# Antibody contacts on a DUF5340 protein

A lysine on the target's helical face, ringed by light-chain aspartates, was the most distinctive residue of this site. The target was a DUF5340 domain-containing protein from Cyanophyceae, and the binder was an antibody Fv. All structures and effects on binding described here were computed, and none was measured.

Target sequence: MSAQQNSSLPVPLPSTIHYEVPLRILEQKTMKAIPIRGSQQQLVHELMVTLRKAVAQQKRLEETFEQAGLPIEHHWSVETIAGEKPSPPQ

Starting Fv: VH: QVQLQQSGPEDVKPGASVKISCKASGYSVSSSDYLWNWVKQSPGKGLEWLAHIKYDGSAYYNPSLKSRATLTVDKSSSTVYLELRSLTSEDSSVYYCARSDQYSEILALDYWGQGTTVTVSS VL: DIVMTQTPSSLPVSLGDQASISCRSSQSVTDSDGDNYLEWYLQKPGQSPKLLIYKASNRFSGVPDRFSGSGSGTDFTLKISRVEAEDLGIYYCFQNYYLPPTFGAGTKLELK

Structure prediction before any mutation:
Amino acid sequence: MSAQQNSSLPVPLPSTIHYEVPLRILEQKTMKAIPIRGSQQQLVHELMVTLRKAVAQQKRLEETFEQAGLPIEHHWSVETIAGEKPSPPQ
Amino acid sequence: QVQLQQSGPEDVKPGASVKISCKASGYSVSSSDYLWNWVKQSPGKGLEWLAHIKYDGSAYYNPSLKSRATLTVDKSSSTVYLELRSLTSEDSSVYYCARSDQYSEILALDYWGQGTTVTVSS
Amino acid sequence: DIVMTQTPSSLPVSLGDQASISCRSSQSVTDSDGDNYLEWYLQKPGQSPKLLIYKASNRFSGVPDRFSGSGSGTDFTLKISRVEAEDLGIYYCFQNYYLPPTFGAGTKLELK
């Protein structure tokens, strides 16, 4: 089965930091600002669970690219400046 | 190989404080993936989860501690600390540290320290 | 806090017996995707607890296949198909969905 992409170009992916920043806000700020036994606490908890699962899923996805010998590149924005190559992850 | 090495036994008097260490080897405590958990085991009550801390110092405490505990992380030595204050005889227990990876499929306490016995007696 | 109720508190067995341990939670520990945040730990005398089962039914690395976990929602079971001497000790279930996470009171697996 031939690949749809050239194998020499890295696969662009978001950084897991994009999921972790909102997760840290929920953990460190939001949970402290709401009533302990209020109805919002469960909703915030479920949102944190969802974000943790998203990070876990991307870690698994990155492992499959690594196992297949496909290099990855973390992109920090959707926008690419015309005439420039995507930046490698920092 | 991952290993968690805890500090030795503590014999203290009521009202005192104790600070227990848990040193991780085989990886750094600075990773955002890991939660460093503390678990208490007392005779007749089994196991009680106490608290966890992340590498950035953010922690969650079981309300049963009634604000008597503080967790800290020393990143340079890969060591997590549990400080317990205002000790009573009910705090006489074995205290374990344990690791979990919040982003792993396992999401469980996969590595445990050997335990630290704290004895509170007059 | 979520109460985890284990039965029985003590389970006398002969080597080679099948053993079954029940764990019930006061609220569901299953998320909207169907993941069960229920773990089983074994503590042998003089040792730290060791992870056996995570997410109700998955064996941790190195755990023999005679251990199996099942259940969802509020009702969970750990089975040992043929008890060996190394299996003796105290079994704890643990929910890790709600904060604070909570252990059951334990089930002591011991020889008759």

Binder residues carry HC (heavy chain) or LC (light chain), and residues without a prefix belong to the target. Numbering runs sequentially along each chain and follows no antibody scheme. Each design was made from, and compared with, the current lead, initially the starting Fv.

## The heavy-chain loops from Gln28 to Lys59

The first design paired HC p.Ser58Gln with LC p.Tyr98His, and predicted affinity was essentially unchanged. The longer glutamine rested against Gln28, which the serine had only grazed. The histidine brushed Gln42, as the tyrosine had, and also His45. Neither edit was kept.

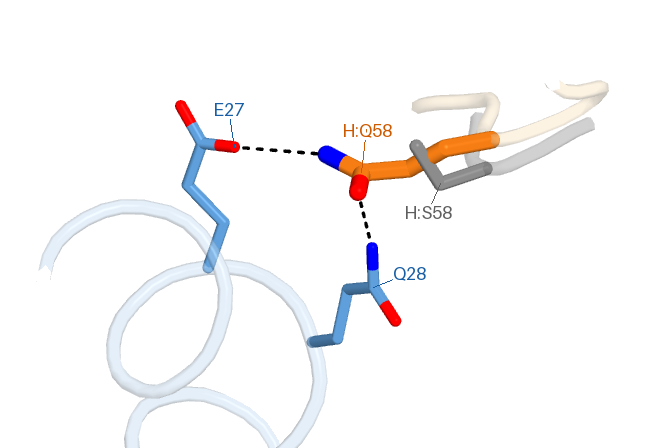
HC p.Ser58Gln with the old side chain in gray, the new one in orange, and target Glu27 and Gln28 in blue. Only one of the repeated predictions is pictured each time, with dashes for its possible hydrogen bonds; the description keeps to bonds found in a majority of the models.

HC p.Asp33Arg with HC p.Gln102Phe decreased predicted affinity. HC Asp33 had formed a salt bridge with Lys59, though close to the like-charged Glu20, and HC Gln102 had hydrogen-bonded to Arg52. The variant could not be placed reliably, but a reversed charge and a nonpolar ring would be expected to forfeit those bonds.

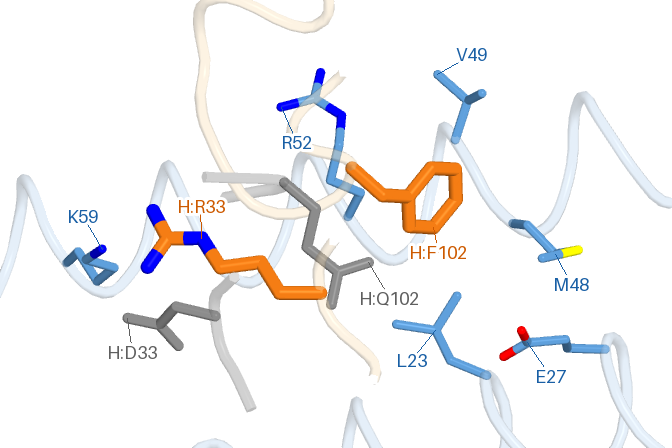
HC p.Gln102Phe and HC p.Asp33Arg, with target residues including Arg52 and Lys59.

Combining HC p.Gln102Asp and HC p.Tyr103Trp also brought a decrease in predicted affinity. HC Tyr103 had lain against Glu20, Leu23, Arg52, Val55 and Lys59. With no dependable model of the complex, one can only suggest that tryptophan was too bulky, or aspartate too short to replace the glutamine's bond to Arg52.

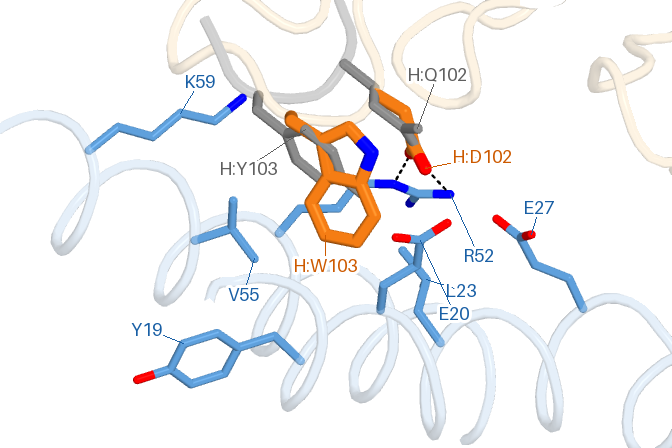
HC p.Tyr103Trp and HC p.Gln102Asp, with target Glu20, Leu23, Arg52, Val55 and Lys59.

With HC p.Tyr103Met and LC p.Asp31Glu, predicted affinity decreased. Methionine removed the aromatic ring, while glutamate lengthened an acid that had paired with Lys53. Either could have disturbed the fit, and the new binding mode was uncertain.

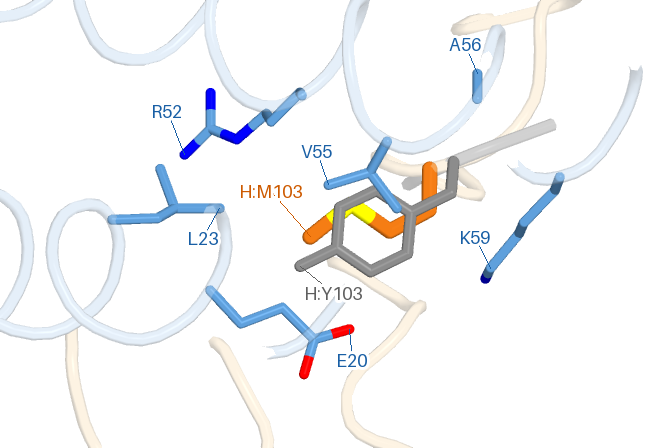
HC p.Tyr103Met among target Glu20, Leu23, Arg52, Val55, Ala56 and Lys59.

## The surface around Glu27

HC p.Ser32Thr and HC p.Ser58Arg left predicted affinity about level. The threonine gave up a glancing contact with Glu20. The arginine formed salt bridges with Glu20 and Glu27 but sat near the positive Arg24, which lost its bridge to HC Asp56. Gains and losses may have cancelled, and the starting Fv remained the current lead.

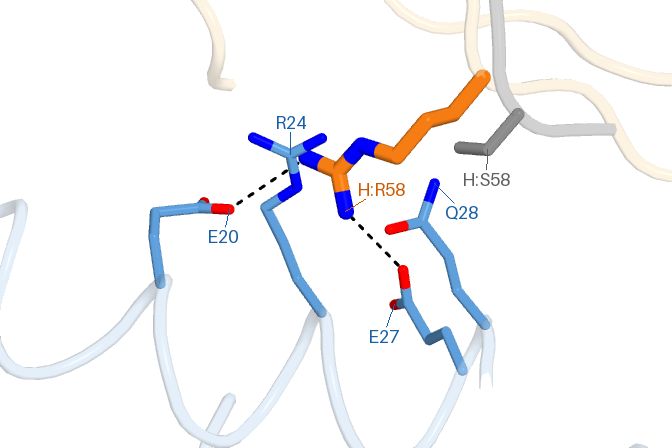
HC p.Ser58Arg with target Glu20, Arg24, Glu27 and Gln28.

The next design carried HC p.Lys54Tyr and LC p.Leu99Gln, and predicted affinity increased. The lysine's salt bridge to Glu27 gave way to a tyrosine that hydrogen-bonded to Glu27 and packed against it and Arg24. LC Gln99, unlike the leucine, engaged the target, bonding to Glu27 and leaning on His45.

HC His52 and HC Tyr60 also met Glu27, and LC Ser32 gained a backbone hydrogen bond with Glu46, while HC Glu105 lost its bridge to Arg60. Surrounding the Glu27 carboxylate with neutral donors and rings may have suited it better than an ion pair did, although neither edit was tested alone. Both were carried forward.

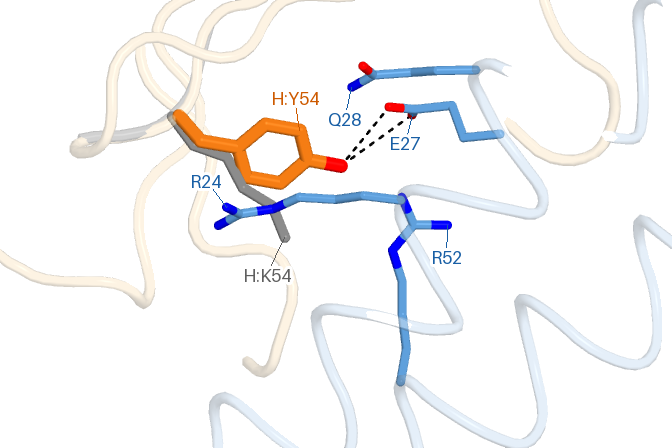
HC p.Lys54Tyr with target Arg24, Glu27, Gln28 and Arg52, the old binder superimposed on the new pose.

Introducing HC p.Tyr60Phe and LC p.Tyr37Thr decreased predicted affinity. Phenylalanine preserved the ring's contact with Glu27, whereas the small threonine lost the contact LC Tyr37 had made with Val49. That lost hydrophobic packing seemed the likelier cause, though the missing hydroxyl at HC position 60 could also have mattered.

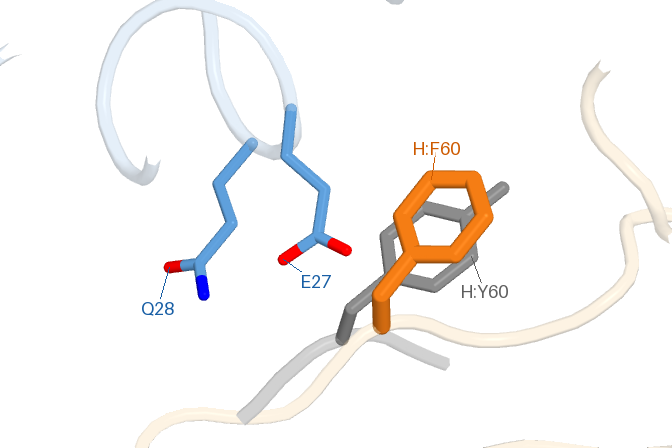
HC p.Tyr60Phe beside target Glu27 and Gln28.

HC p.His52Glu with LC p.Asp35Asn produced a large decrease in predicted affinity. An acid replaced a hydrogen-bond partner of the acidic Glu27, and a neutral amide replaced a salt-bridge partner of Lys53. Repulsion and lost attraction were plausible causes, but no trustworthy structure emerged to show them.

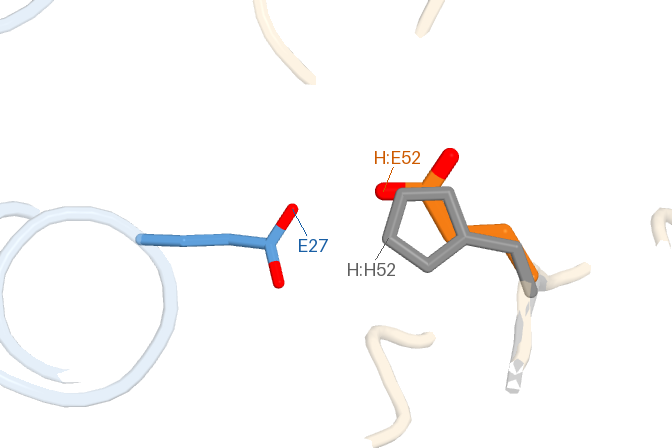
HC p.His52Glu beside target Glu27, the variant overlaid on the earlier design's pose.

## The helical face from His45 to Lys59

After HC p.Leu107Pro and LC p.Tyr97Phe, predicted affinity increased. LC Tyr97 had made a hydrogen bond to Glu46 and a backbone one with His45. The phenylalanine instead packed against His45 and stayed on Val49, suggesting that the ring mattered more than its hydroxyl. HC position 107 had no lasting target contact before or after, though proline may have stiffened the loop. Both edits joined the current lead.

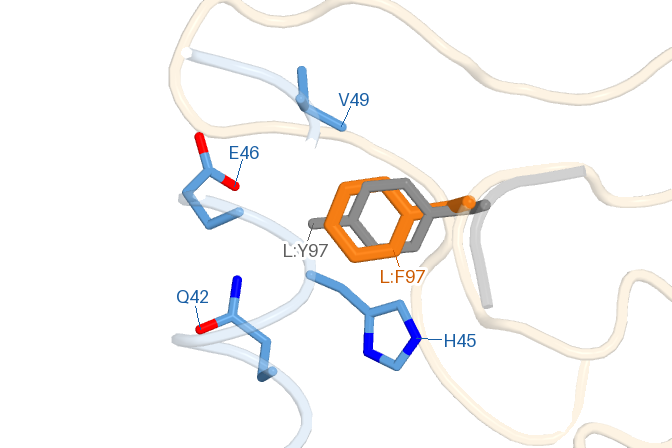
LC p.Tyr97Phe with target Gln42, His45, Glu46 and Val49.

A design with HC p.Tyr103Thr and LC p.Asp33Trp sharply decreased predicted affinity. Threonine still touched Arg52 and Val55 and hydrogen-bonded to Lys59, but no longer reached Glu20 or Ala56. Tryptophan lay against Thr50 and Lys53, replacing a salt bridge to that lysine. The new contacts apparently could not make up for a lost ring and a lost charge.

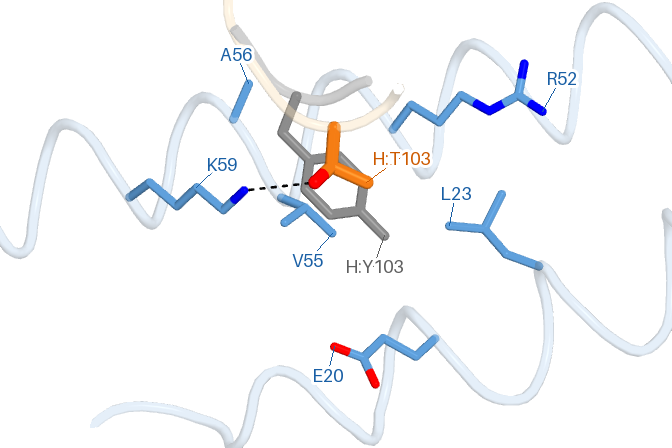
HC p.Tyr103Thr among target Glu20, Arg52, Val55, Ala56 and Lys59.

## Aromatic contacts across the site

When HC p.Ser32Tyr was paired with HC p.Tyr60His, predicted affinity decreased steeply. Neither residue at HC position 32 held a stable contact, and histidine lay against Glu27 as tyrosine had. HC Tyr54 stopped packing against Glu27, but the contacts did not explain so large an effect.

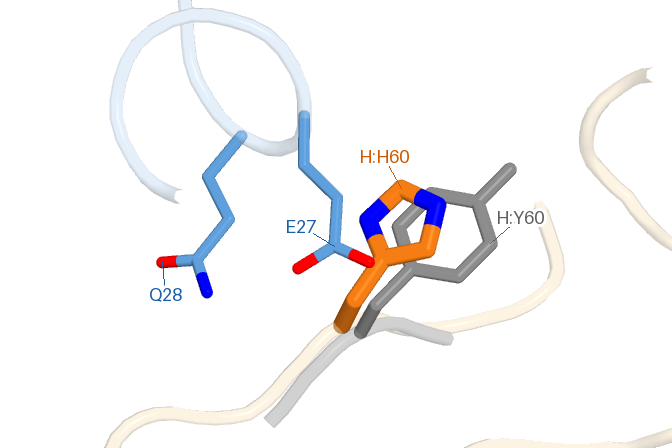
HC p.Tyr60His near target Glu27 and Gln28.

HC p.Tyr60Asp and LC p.Asp33Asn together greatly decreased predicted affinity. The first edit put a negative charge where a ring had covered Glu27, and the second neutralized a partner of Lys53. Both looked electrostatically unfavorable, although the complex was too uncertain to inspect.

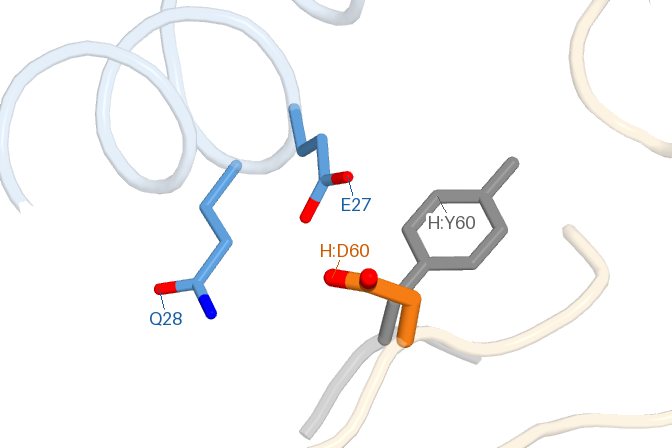
HC p.Tyr60Asp near target Glu27 and Gln28.

For HC p.Tyr103Met with LC p.Phe97Asn, the result was a large decrease in predicted affinity. One ring had spanned the patch around Arg52 and Val55, and the other had covered His45 and Val49. No reliable arrangement was found; presumably a flexible chain and a small amide replaced those flat surfaces poorly.

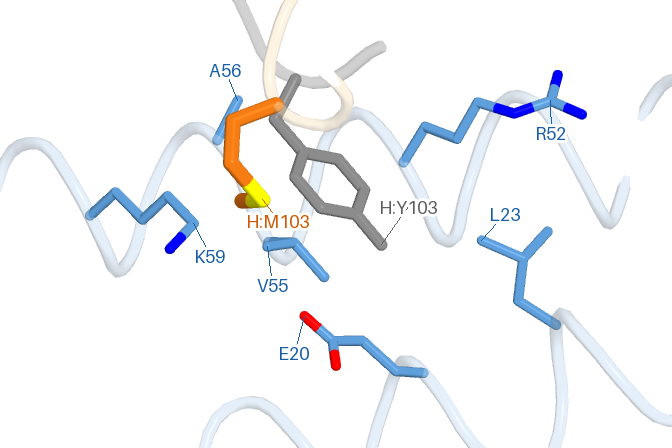
HC p.Tyr103Met with target Glu20, Arg52, Val55 and Lys59, the variant overlaid on the earlier design's pose.

## The Glu20 edge and the periphery

HC p.Ser32Arg with HC p.Tyr54Leu made little difference to predicted affinity. Where the serine had been disengaged, arginine reached Ile17 and formed a salt bridge with Glu20. Leucine only skimmed Arg24 and lost the tyrosine's hold on Glu27. One edit may have offset the other, and neither was retained.

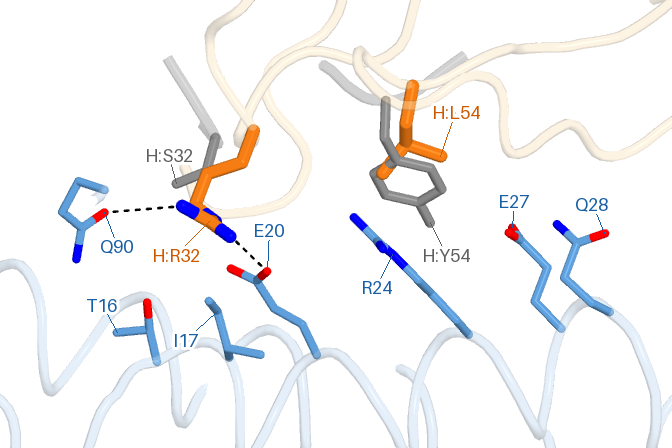
HC p.Tyr54Leu and HC p.Ser32Arg, with target residues including Ile17, Glu20, Arg24 and Glu27.

LC p.Phe60Ala with LC p.Asn96His increased predicted affinity. Neither position contacted the target consistently, before or after, so the contacts offered no explanation. An indirect effect on loop shape was possible, and this design became the current lead.

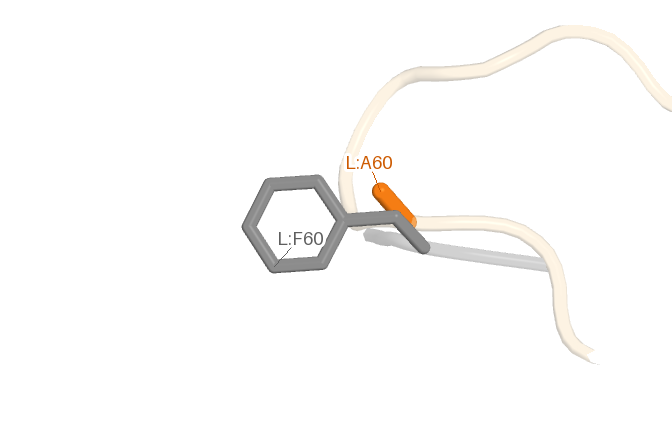
LC p.Phe60Ala, with no target residue near enough to be drawn.

## The flanks at Glu46 and Arg24

With LC p.Asp31Glu and LC p.Phe97Asp, predicted affinity decreased greatly. LC Glu31 stayed near the like-charged Glu46 but lost the aspartate's bridge to Lys53. LC Asp97 made a backbone hydrogen bond with His45 in place of ring packing across His45, Glu46 and Val49, and LC Ser32 let go of Glu46. Extra negative charge probably suited this partly acidic, partly hydrophobic patch poorly.

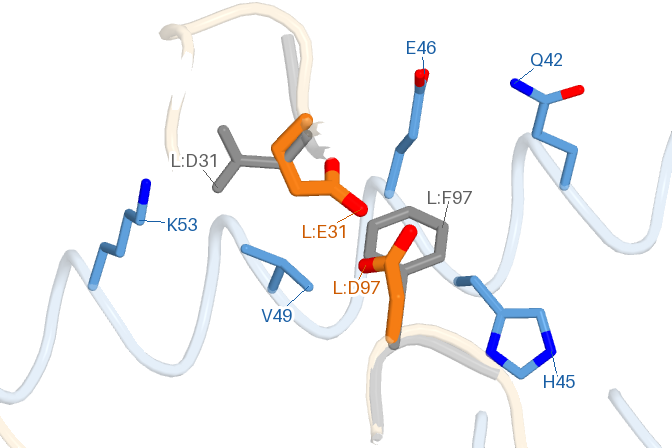
LC p.Asp31Glu and LC p.Phe97Asp, with target Gln42, His45, Glu46, Val49 and Lys53.

HC p.Ser58His and HC p.Tyr60Arg gave a steep decrease in predicted affinity. Histidine kept the hydrogen bond that the serine had by then formed with Arg24, and added contact with Gln28. Arginine, despite its complementary charge, scarcely met Glu27, and HC His52 lost its bond to that residue. The tyrosine ring may have been helping to organize this region.

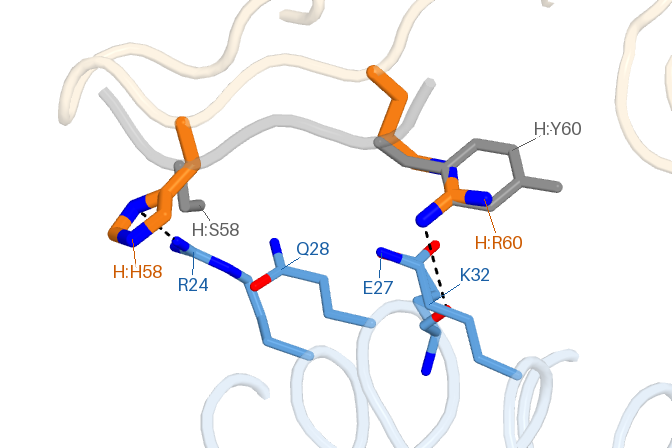
HC p.Ser58His and HC p.Tyr60Arg, with target Arg24, Glu27, Gln28 and Lys32.

## The whole interface

The best design overall carried HC p.Lys54Tyr, HC p.Leu107Pro, LC p.Phe60Ala, LC p.Asn96His, LC p.Tyr97Phe and LC p.Leu99Gln. Its predicted affinity was far above that of the starting Fv, and its interface was modelled with moderate confidence.

Final Fv: VH: QVQLQQSGPEDVKPGASVKISCKASGYSVSSSDYLWNWVKQSPGKGLEWLAHIYYDGSAYYNPSLKSRATLTVDKSSSTVYLELRSLTSEDSSVYYCARSDQYSEIPALDYWGQGTTVTVSS VL: DIVMTQTPSSLPVSLGDQASISCRSSQSVTDSDGDNYLEWYLQKPGQSPKLLIYKASNRASGVPDRFSGSGSGTDFTLKISRVEAEDLGIYYCFQHFYQPPTFGAGTKLELK

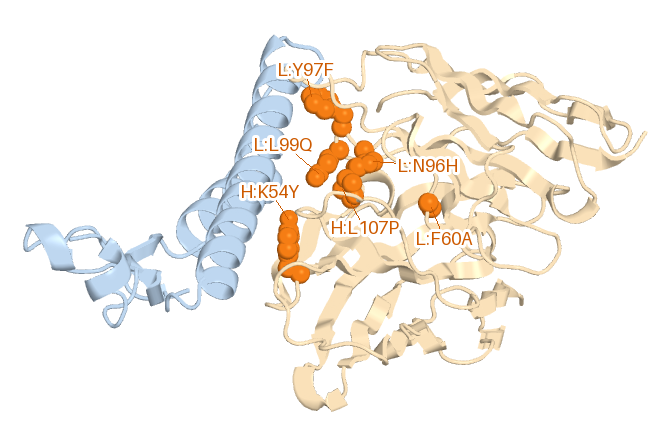
The final complex, with the target in pale blue, the binder in pale orange and the side chains that differ from the start as orange spheres.

The predictions favored neutral hydrogen-bond donors around Glu27 (HC His52, HC Tyr54 and LC Gln99), with HC Tyr60 alongside. They favored aromatic rings on the helical face, with HC Tyr103 across Arg52 and Val55, and LC Phe97 and LC Tyr37 on Val49. Short acids met the target's basic residues: LC Asp31, LC Asp33 and LC Asp35 at Lys53, HC Asp33 at Lys59, and HC Asp56 at Arg24. HC Gln102 supplied an amide partner for Arg52.

Because edits came in pairs, preferences at single positions remained inferences. With that caveat, the predictions argued against replacing HC Tyr60 or HC Tyr103, even with other aromatics, against lengthening or neutralizing the aspartates around Lys53, and against adding acids beside Glu27 or Glu46.